The binder, a nanobody, covers a patch near the start of the target's chain, made of loops, a short helix and neighbouring strand residues. The target is a cupin domain-containing protein from Sphingomonas, possibly just one domain of it.

Target sequence: MKKALLLGITTLLISSAAPAQMNADQLEWGPPPAGLPDGALFAVLAGNPEQPGPFVIRLRFPPGYKILPHRHSGDEQITVLSGEVSLGRGRSYSERKATKLTRGGFSPEPPNTDHYAFTKEGVEIQIAGQGPFTIAYVRARDDPRRKR

Starting nanobody: QVQLQESGGGTVQPGGSLKLSCSAAPERTTIINRMGWFRQAPGQEREFVAGILLLTGYTYYADSVKGRFTISRDNAMNAVYLQMNSVKAEDTAVYYCAARVKPSKDASWYDFDYWGQGTQVTVSS

Folding the sequences together gives this model.
């Protein structure tokens, strides 16, 4: 006696709400992902930077903030919203070789491209990118996660 | 300004699963910006478990529950859920729902203003 095998295809329904529309005063600022030096603030606008897929985040860096040479696994497109940030490319930190960007300034950062950043007076930037958001430092000693 | 009601607590075997629910009843003009779950075992301080930013749906977790617990929301009903999988004896606690009504400008995502009464979760073989 043979029973018919009913092969059911269970479709995983990933229900995503329509992307939220928001003004800046609705953003929830909090601590940034591990791997950024202390003092930055972080807000998520769209997506999940800890997961694969597109995301949009904002970062605030206080005066004197710097991020030593590092790379991300995904694409990043950086827009300056206020203040200034100087961005450099390469494996060695050099403020002289960095390009200063002010309000409306833009920098594309392709995947796995070594770069660094600093601000003298503070900055707010928006980053559109591909998750997961990762940070790998060129020199292990520069990684804030490796400090005591 | 916000009333919170938990449900879904009970007894579960180690390795099992349980789903907690929390409904929120904000007063007319109150906007809830984030919700979360905390827990407290006897003789211990209340500790953070999971949170969700209601506007964006972004979720964050205590290290002890990452990969095992999932927080989710239903904005149409002002409700959040905690799916607890692969539970351990150390997960035994009273679980509290929490809500925050002010956007965080310079404060941690771990600060909350309103609390429910709690629901007991007991992990026992």
């Amino acid at each position: 006696m043979k029973k018919a095998l009913l092969l059911g295809i269970t479709t995983l329904l990933i229900s995503s709400a329509a992307p939220a529309q928001m003004n800046a005063d609705q953003l929830e600022w909090g601590p940034p992902p591990a791997g950024l030096p202390d003092g930055a603030l972080f807000a998520v606008l769209a997506g999940n930077p800890e997961q694969p897929g597109p995301f949009v985040i904002r970062l605030r860096f206080p005066p004197g903030y710097k991020i030593l040479p590092h790379r991300h696994s995904g694409d990043e497109q950086i827009t300056v919203l206020s203040g200034e940030v100087s961005l450099g490319r390469g494996r060695s930190y050099s403020e002289r070789k960095a390009t200063k960007l002010t309000r409306g300034g833009f920098s594309p950062e392709p995947p796995n491209t070594d770069h660094y950043a600093f601000t003298k007076e503070g900055v707010e930037i928006q980053i559109a990118g591909q998750g997961p958001f990762t940070i790998a430092y060129v020199r292990a000693r520069d990684d804030p996660r490796r400090k005591r | 300004q916000v009333q919170l009601q938990e449900s879904g607590g009970g007894t579960v075997q180690p390795g099992g699963s349980l789903k907690l629910s929390c409904s929120a009843a904000p007063e007319r003009t109150t906007i809830i910006n984030r919700m979360g779950w905390f827990r407290q075992a006897p003789g211990q301080e209340r500790e953070f478990v999971a949170g969700i930013l209601l506007l964006t749906g972004y979720t964050y977790y205590a290290d002890s529950v990452k990969g095992r617990f999932t927080i989710s929301r239903d904005n149409a009903m002002n409700a959040v859920y905690l799916q607890m999988n692969s539970v351990k004896a150390e997960d035994t606690a009273v679980y509290y729902c929490a809500a925050r009504v002010k956007p965080s400008k310079d404060a941690s995502w771990y600060d909350f203003d309103y609390w429910g009464q709690g629901t007991q979760v007991t992990v026992s073989s």

All structures and binding effects here are computed, not measured. Numbering runs sequentially along each chain rather than by an antibody scheme.

In the starting model, the binder's R34 in CDR1 forms a salt bridge with target E28. In CDR2, L53, L55, T56 and Y58 meet target A20, M22, E28 and parts of the stretch from V44 to E50. In CDR3, S104 and W109 reach target E28 to P31 and F42. Each candidate makes swaps in the best design so far and is compared with it.

What follows from N to M at position 33 and T to V at position 56?

Result: Predicted binding is stronger, and both swaps are kept. Binder N33 only grazed target E28, whereas M33 rests against Q26 and E28. V56 retains threonine's contact with target L45 and adds M22 and V44, although binder L55 loses A20 and M22. A methyl in place of a hydroxyl plausibly suits this greasy patch, but either swap could account for the gain.

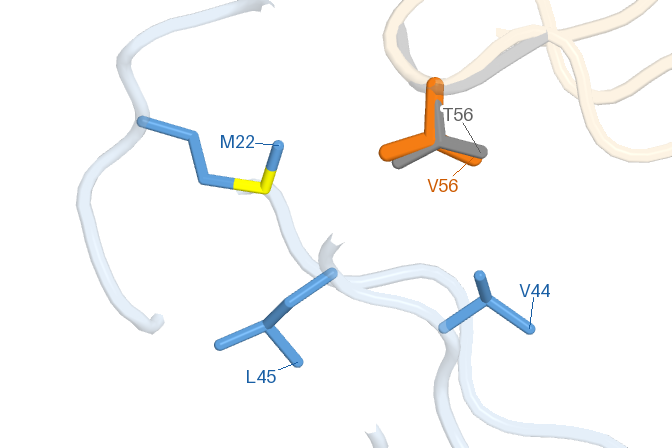
T to V at position 56 beside target M22, V44 and L45, with the old side chain gray, the new one orange and target residues blue. Only one of the repeated predictions is pictured each time, with dashes for its possible hydrogen bonds; the description keeps to bonds found in a majority of the models.

How do M to R at position 33, L to R at position 53 and Y to W at position 58 fare?

Result: The candidate is predicted to bind far worse. Binder M33 and L53 lay against target E28, while Y58 touched V44, N48 and P49 and hydrogen-bonded to E50. No reliable pose emerges, so the new contacts are unknown.

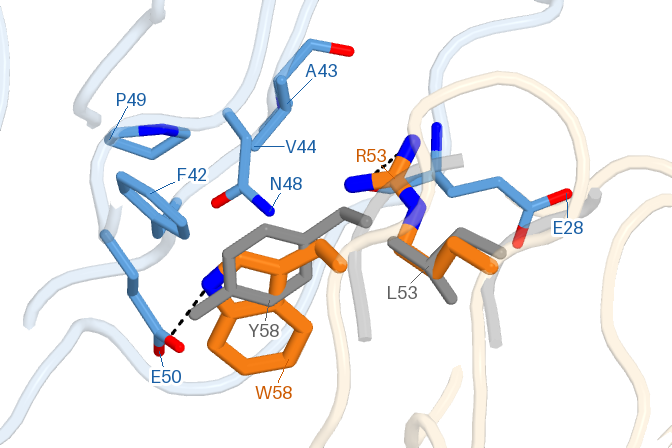
Y to W at position 58 and L to R at position 53, near target E28, V44, N48 and E50.

What about just L to R at position 53 and Y to W at position 58?

Result: Predicted binding is again much weaker, with no dependable pose. The loss therefore does not require binder R33. Arginine at 53 might seem a natural partner for acidic target E28, but a long, charged side chain may not fit where leucine sat.

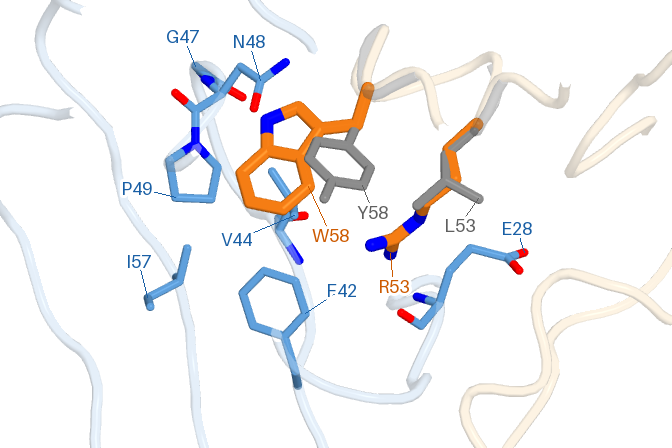
Y to W at position 58 and L to R at position 53, laid onto the earlier pose near target E28, V44 and N48.

What comes of L to F at position 53, K to Q at position 102 and A to Q at position 107?

Result: Predicted binding is about unchanged, and the swaps are not kept. Binder F53 sits against target E28 as leucine did, suggesting that another hydrophobic residue is tolerated. Position 102 still only brushes E28, and Q107 trades alanine's contact with target P31 for glancing ones with W29 and G30. Binder M33 loses target E28, and V56 loses V44.

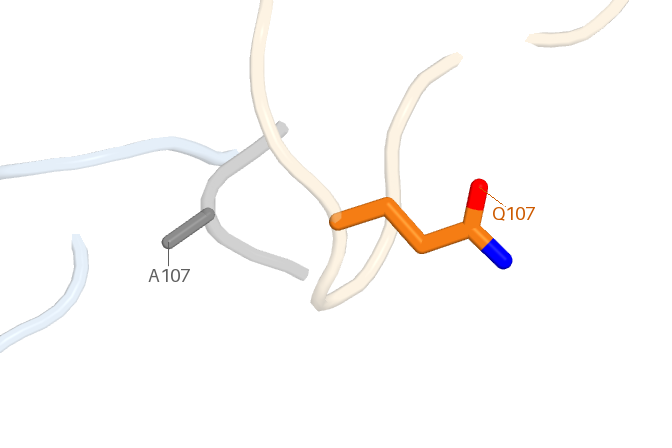
A to Q at position 107, with no target residue close enough to be drawn.

How does the design respond to M to R at position 33, Y to W at position 58 and P to L at position 103?

Result: It is predicted to bind better, and all three swaps carry forward. Binder R33 touches target E28 but not Q26, and L103 meets E28 where proline met Q26. W58 gives up target P49 and E50, keeps V44 and N48, and reaches F42, a fitting neighbour for a large aromatic ring.

Elsewhere, binder L55 regains target A20 and M22, and D106 gains a backbone hydrogen bond with W29. Binder W109 loses F42 and its bond to the E28 backbone. No single swap can be credited, but with R33 and W58 accommodated here, R53 becomes the likelier cause of the earlier losses.

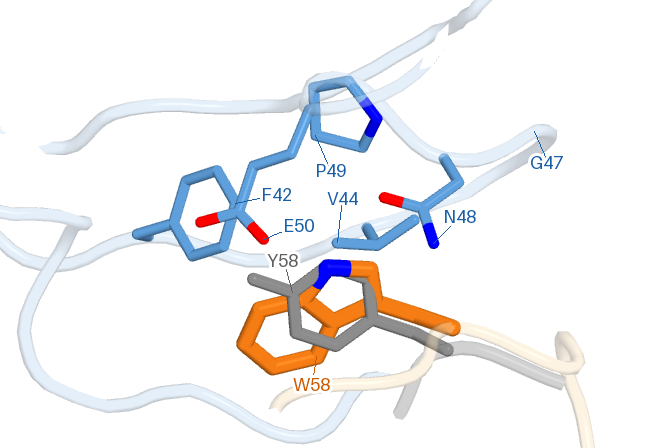
Y to W at position 58 among target F42, V44, N48, P49 and E50.

What happens with L to R at position 53 and D to G at position 106?

Result: The pair is expected to hurt greatly, and the model finds no convincing pose. Binder L53 was only skimming target E28, while D106 bonded to the W29 backbone and leaned on L41. So light a contact at 53 does not by itself explain the loss.

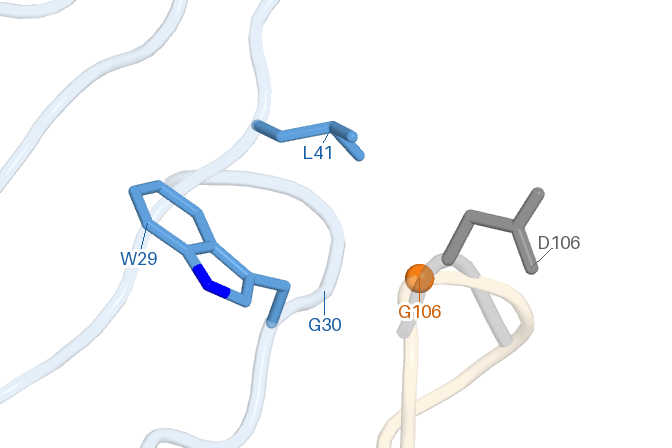
D to G at position 106 near target W29, G30 and L41.

And with L to R at position 53, D to G at position 106 and S to G at position 108?

Result: Predicted binding is far weaker here too. Binder S108 had only a marginal contact with target P31, and the extra glycine does not restore a reliable pose. Every candidate carrying R53 has suffered a large predicted loss, though always alongside other swaps.

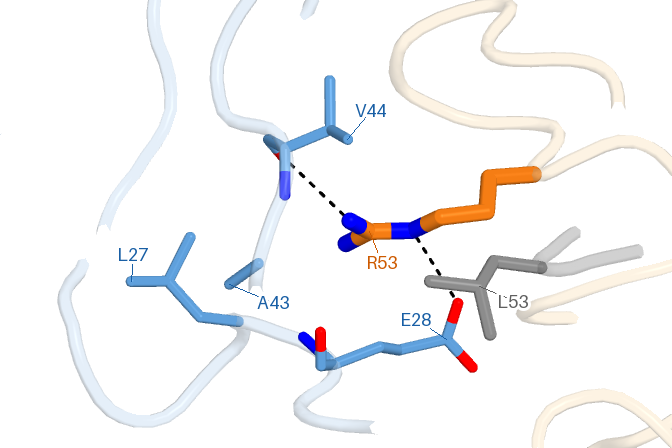
L to R at position 53 near target L27, E28, A43 and V44.

What is the effect of V to N at position 56 and W to L at position 109?

Result: This candidate is predicted to bind much worse and has no trustworthy pose. Binder V56 nestled against target M22, V44 and L45, a poor setting for a polar amide. Binder W109 spanned target E28 to P31 and hydrogen-bonded to the P31 backbone, whereas leucine is smaller and lacks a side-chain donor. Either change could be responsible.

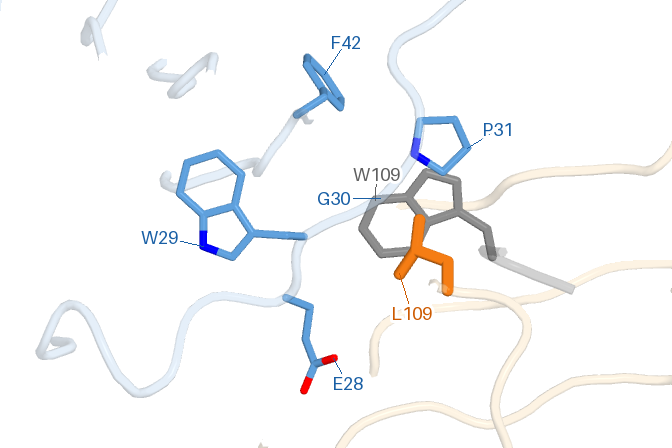
W to L at position 109 beside target E28 to P31 and F42.

Where do D to G at position 106 and Y to D at position 110 lead?

Result: The pair is expected to help and joins the best design so far. Binder G106 keeps the backbone bond to target W29, which needs no side chain, but loses L41. Neither residue at 110 touches the target consistently, so the contacts do not explain the gain. Glycine's acceptability here points further toward R53 in the earlier losses.

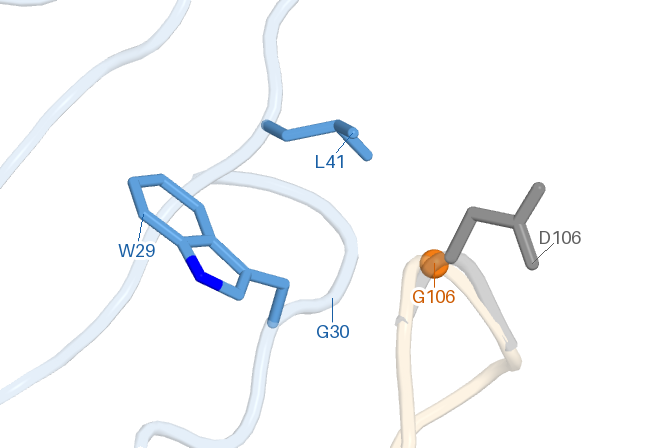
D to G at position 106 beside target W29, G30 and L41.

How do T to N at position 59, K to F at position 105 and G to D at position 106 compare?

Result: Predicted binding is much weaker, and no pose is well supported. Binder T59 hydrogen-bonded to target N48, K105 lightly touched W29 and L41, and G106 bonded to the W29 backbone. Aspartate served at 106 before, so blame is hard to place.

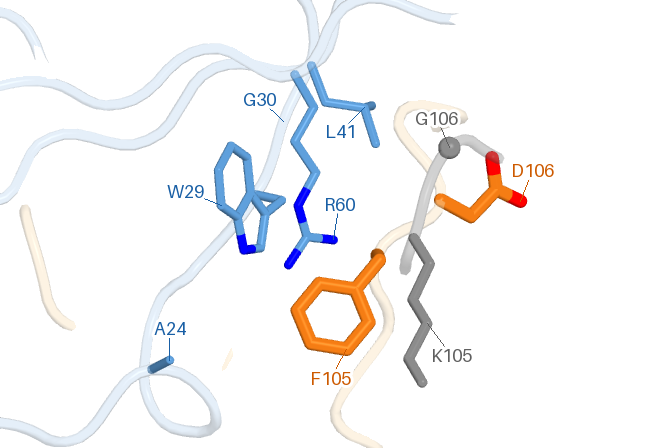
K to F at position 105 and G to D at position 106, near target W29, G30 and L41.

What do V to W at position 56 and G to S at position 106 do?

Result: They are expected to hurt badly, and the pose shifts. Binder W56 meets target V44 and N48 instead of M22 and L45, while L55 loses A20 and M22. Binder S106 merely brushes target W29 to P31 and L41, without glycine's backbone bond. Binder W58 exchanges target N48 for P33 and P49, and R34 bonds to the W29 backbone, but these gains do not compensate. Tryptophan may be too bulky for valine's place.

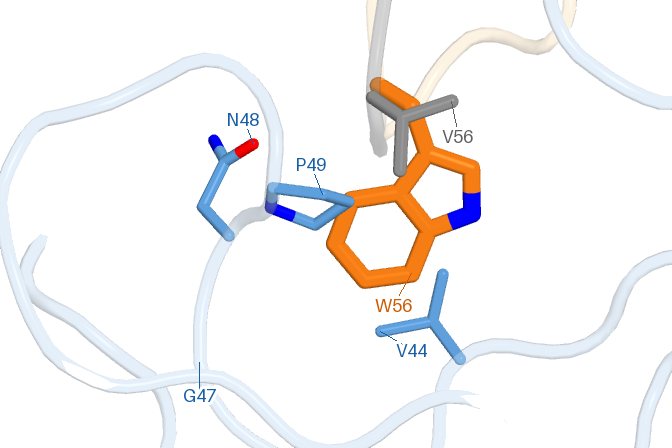
V to W at position 56, with the old binder laid onto the new pose near target V44, G47, N48 and P49.

What about L to P at position 103 and G to D at position 106?

Result: The design is predicted to bind far worse, with no credible pose. Binder L103 lay against target E28, and G106 bonded to W29. Both incoming residues appeared in earlier best designs, so their effect probably depends on the surrounding sequence, perhaps through the shape of CDR3.

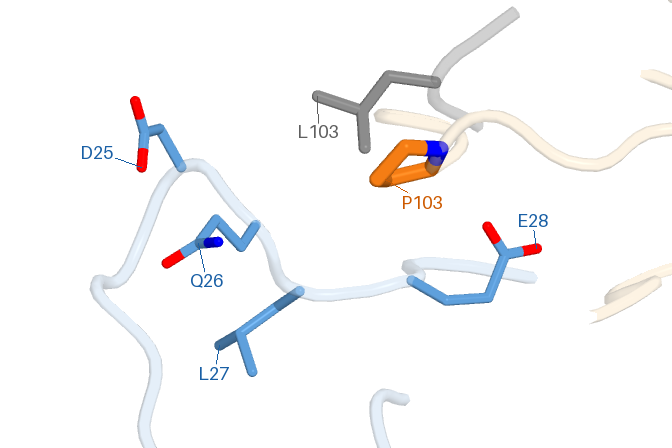
L to P at position 103 near target D25, Q26, L27 and E28.

How do V to G at position 56 and K to R at position 105 turn out?

Result: Predicted binding is far weaker, and the pose is uncertain. Glycine removes the binder side chain that covered target M22 and L45. That seems a likelier cause than a charge-preserving swap at 105, which only grazed target W29 and L41.

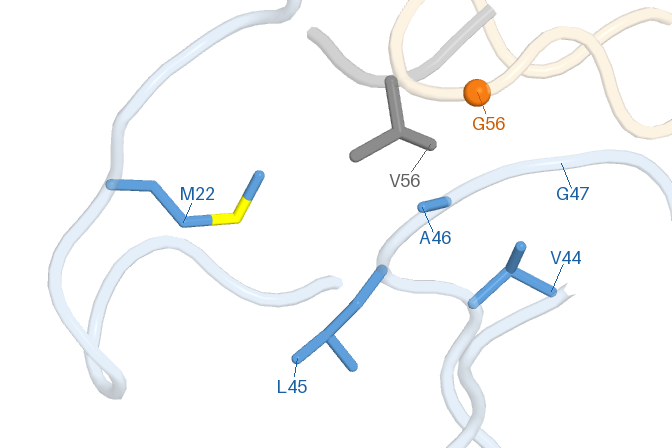
V to G at position 56 near target M22, V44 and L45.

What follows from A to M at position 107 and W to V at position 109?

Result: These swaps are expected to hurt severely, leaving no reliable pose. Binder A107 scarcely touched target W29 to P31, but W109 covered E28 to P31 and F42. Valine probably cannot fill that space.

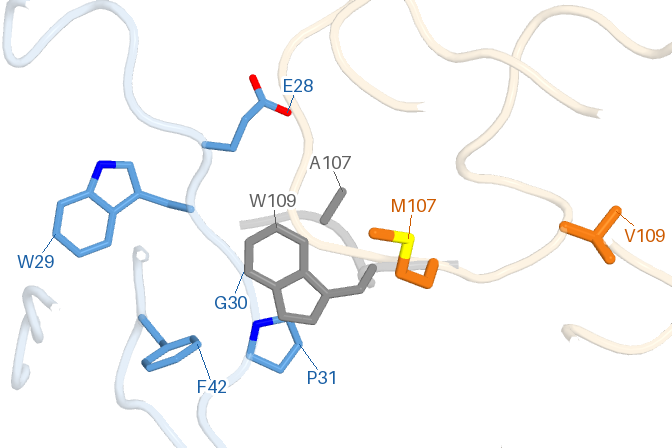
W to V at position 109 and A to M at position 107, laid onto the earlier pose near target E28 to P31 and F42.

What happens with T to H at position 59 and W to N at position 109?

Result: The candidate is predicted to bind much worse, without a convincing pose. Histidine may disturb the hydrogen bond from binder T59 to target N48. Asparagine at 109 can donate a hydrogen bond, as tryptophan did to target P31, but lacks its broad ring.

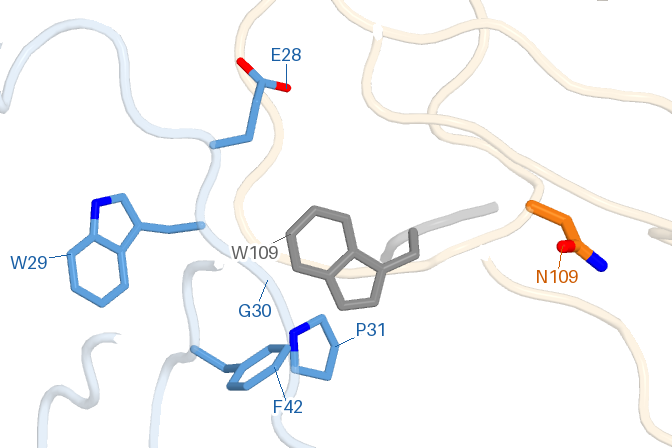
W to N at position 109, laid onto the earlier pose beside target E28 to P31 and F42.

How do S to E at position 104 and A to W at position 107 fare?

Result: Predicted binding is far weaker, and no dependable pose is found. Binder S104 hydrogen-bonded to target E28 through both side chain and backbone, and to the W29 backbone. Glutamate there may repel E28, while tryptophan at the lightly engaged position 107 may crowd the loop.

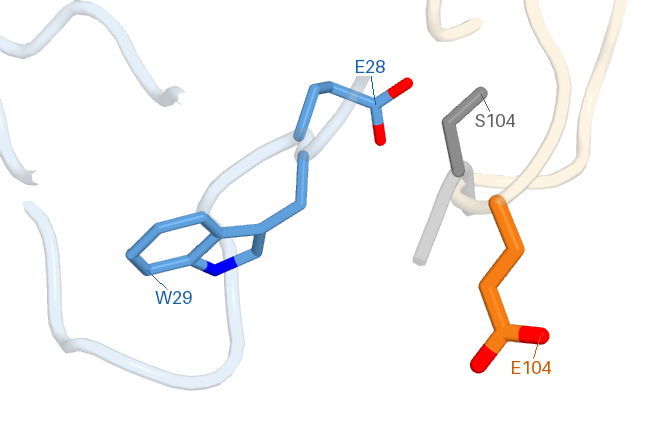
S to E at position 104, laid onto the earlier pose beside target E28 and W29.

The best design overall carries R33, V56, W58, L103, G106 and D110. It is predicted to bind far better than the starting nanobody, and its modelled interface is confident.

Final sequence: QVQLQESGGGTVQPGGSLKLSCSAAPERTTIIRRMGWFRQAPGQEREFVAGILLLVGWTYYADSVKGRFTISRDNAMNAVYLQMNSVKAEDTAVYYCAARVKLSKGASWDDFDYWGQGTQVTVSS

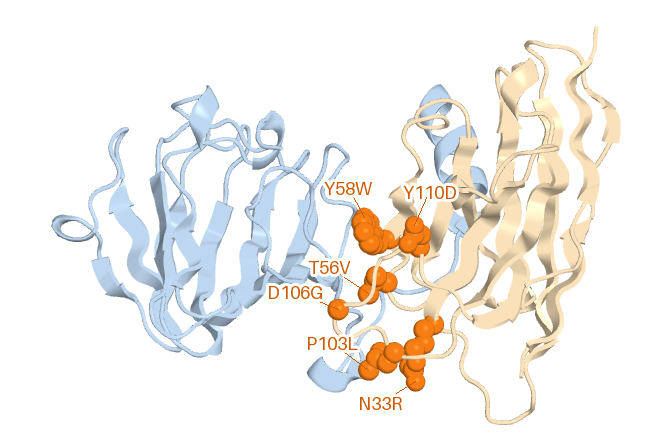
The whole final complex, with the target pale blue, the binder pale orange and side chains that differ from the start as orange spheres.

The predictions favor a binder that grips target E28 to P31 with a small hydrogen-bonding serine at 104, a backbone bond from 106, and tryptophan at 109. Binder R33, L103 and a hydrophobic residue at 53 gather around target E28. In CDR2, the models favor L55 and a compact, nonpolar V56 against target A20, M22 and L45, an aromatic residue at 58 near V44, and T59 bonded to N48.

Because swaps always came in groups, the warnings are inferences. The predictions argue against arginine at 53, a polar, very bulky or absent side chain at 56, a smaller residue at 109, and an acid at 104 facing target E28.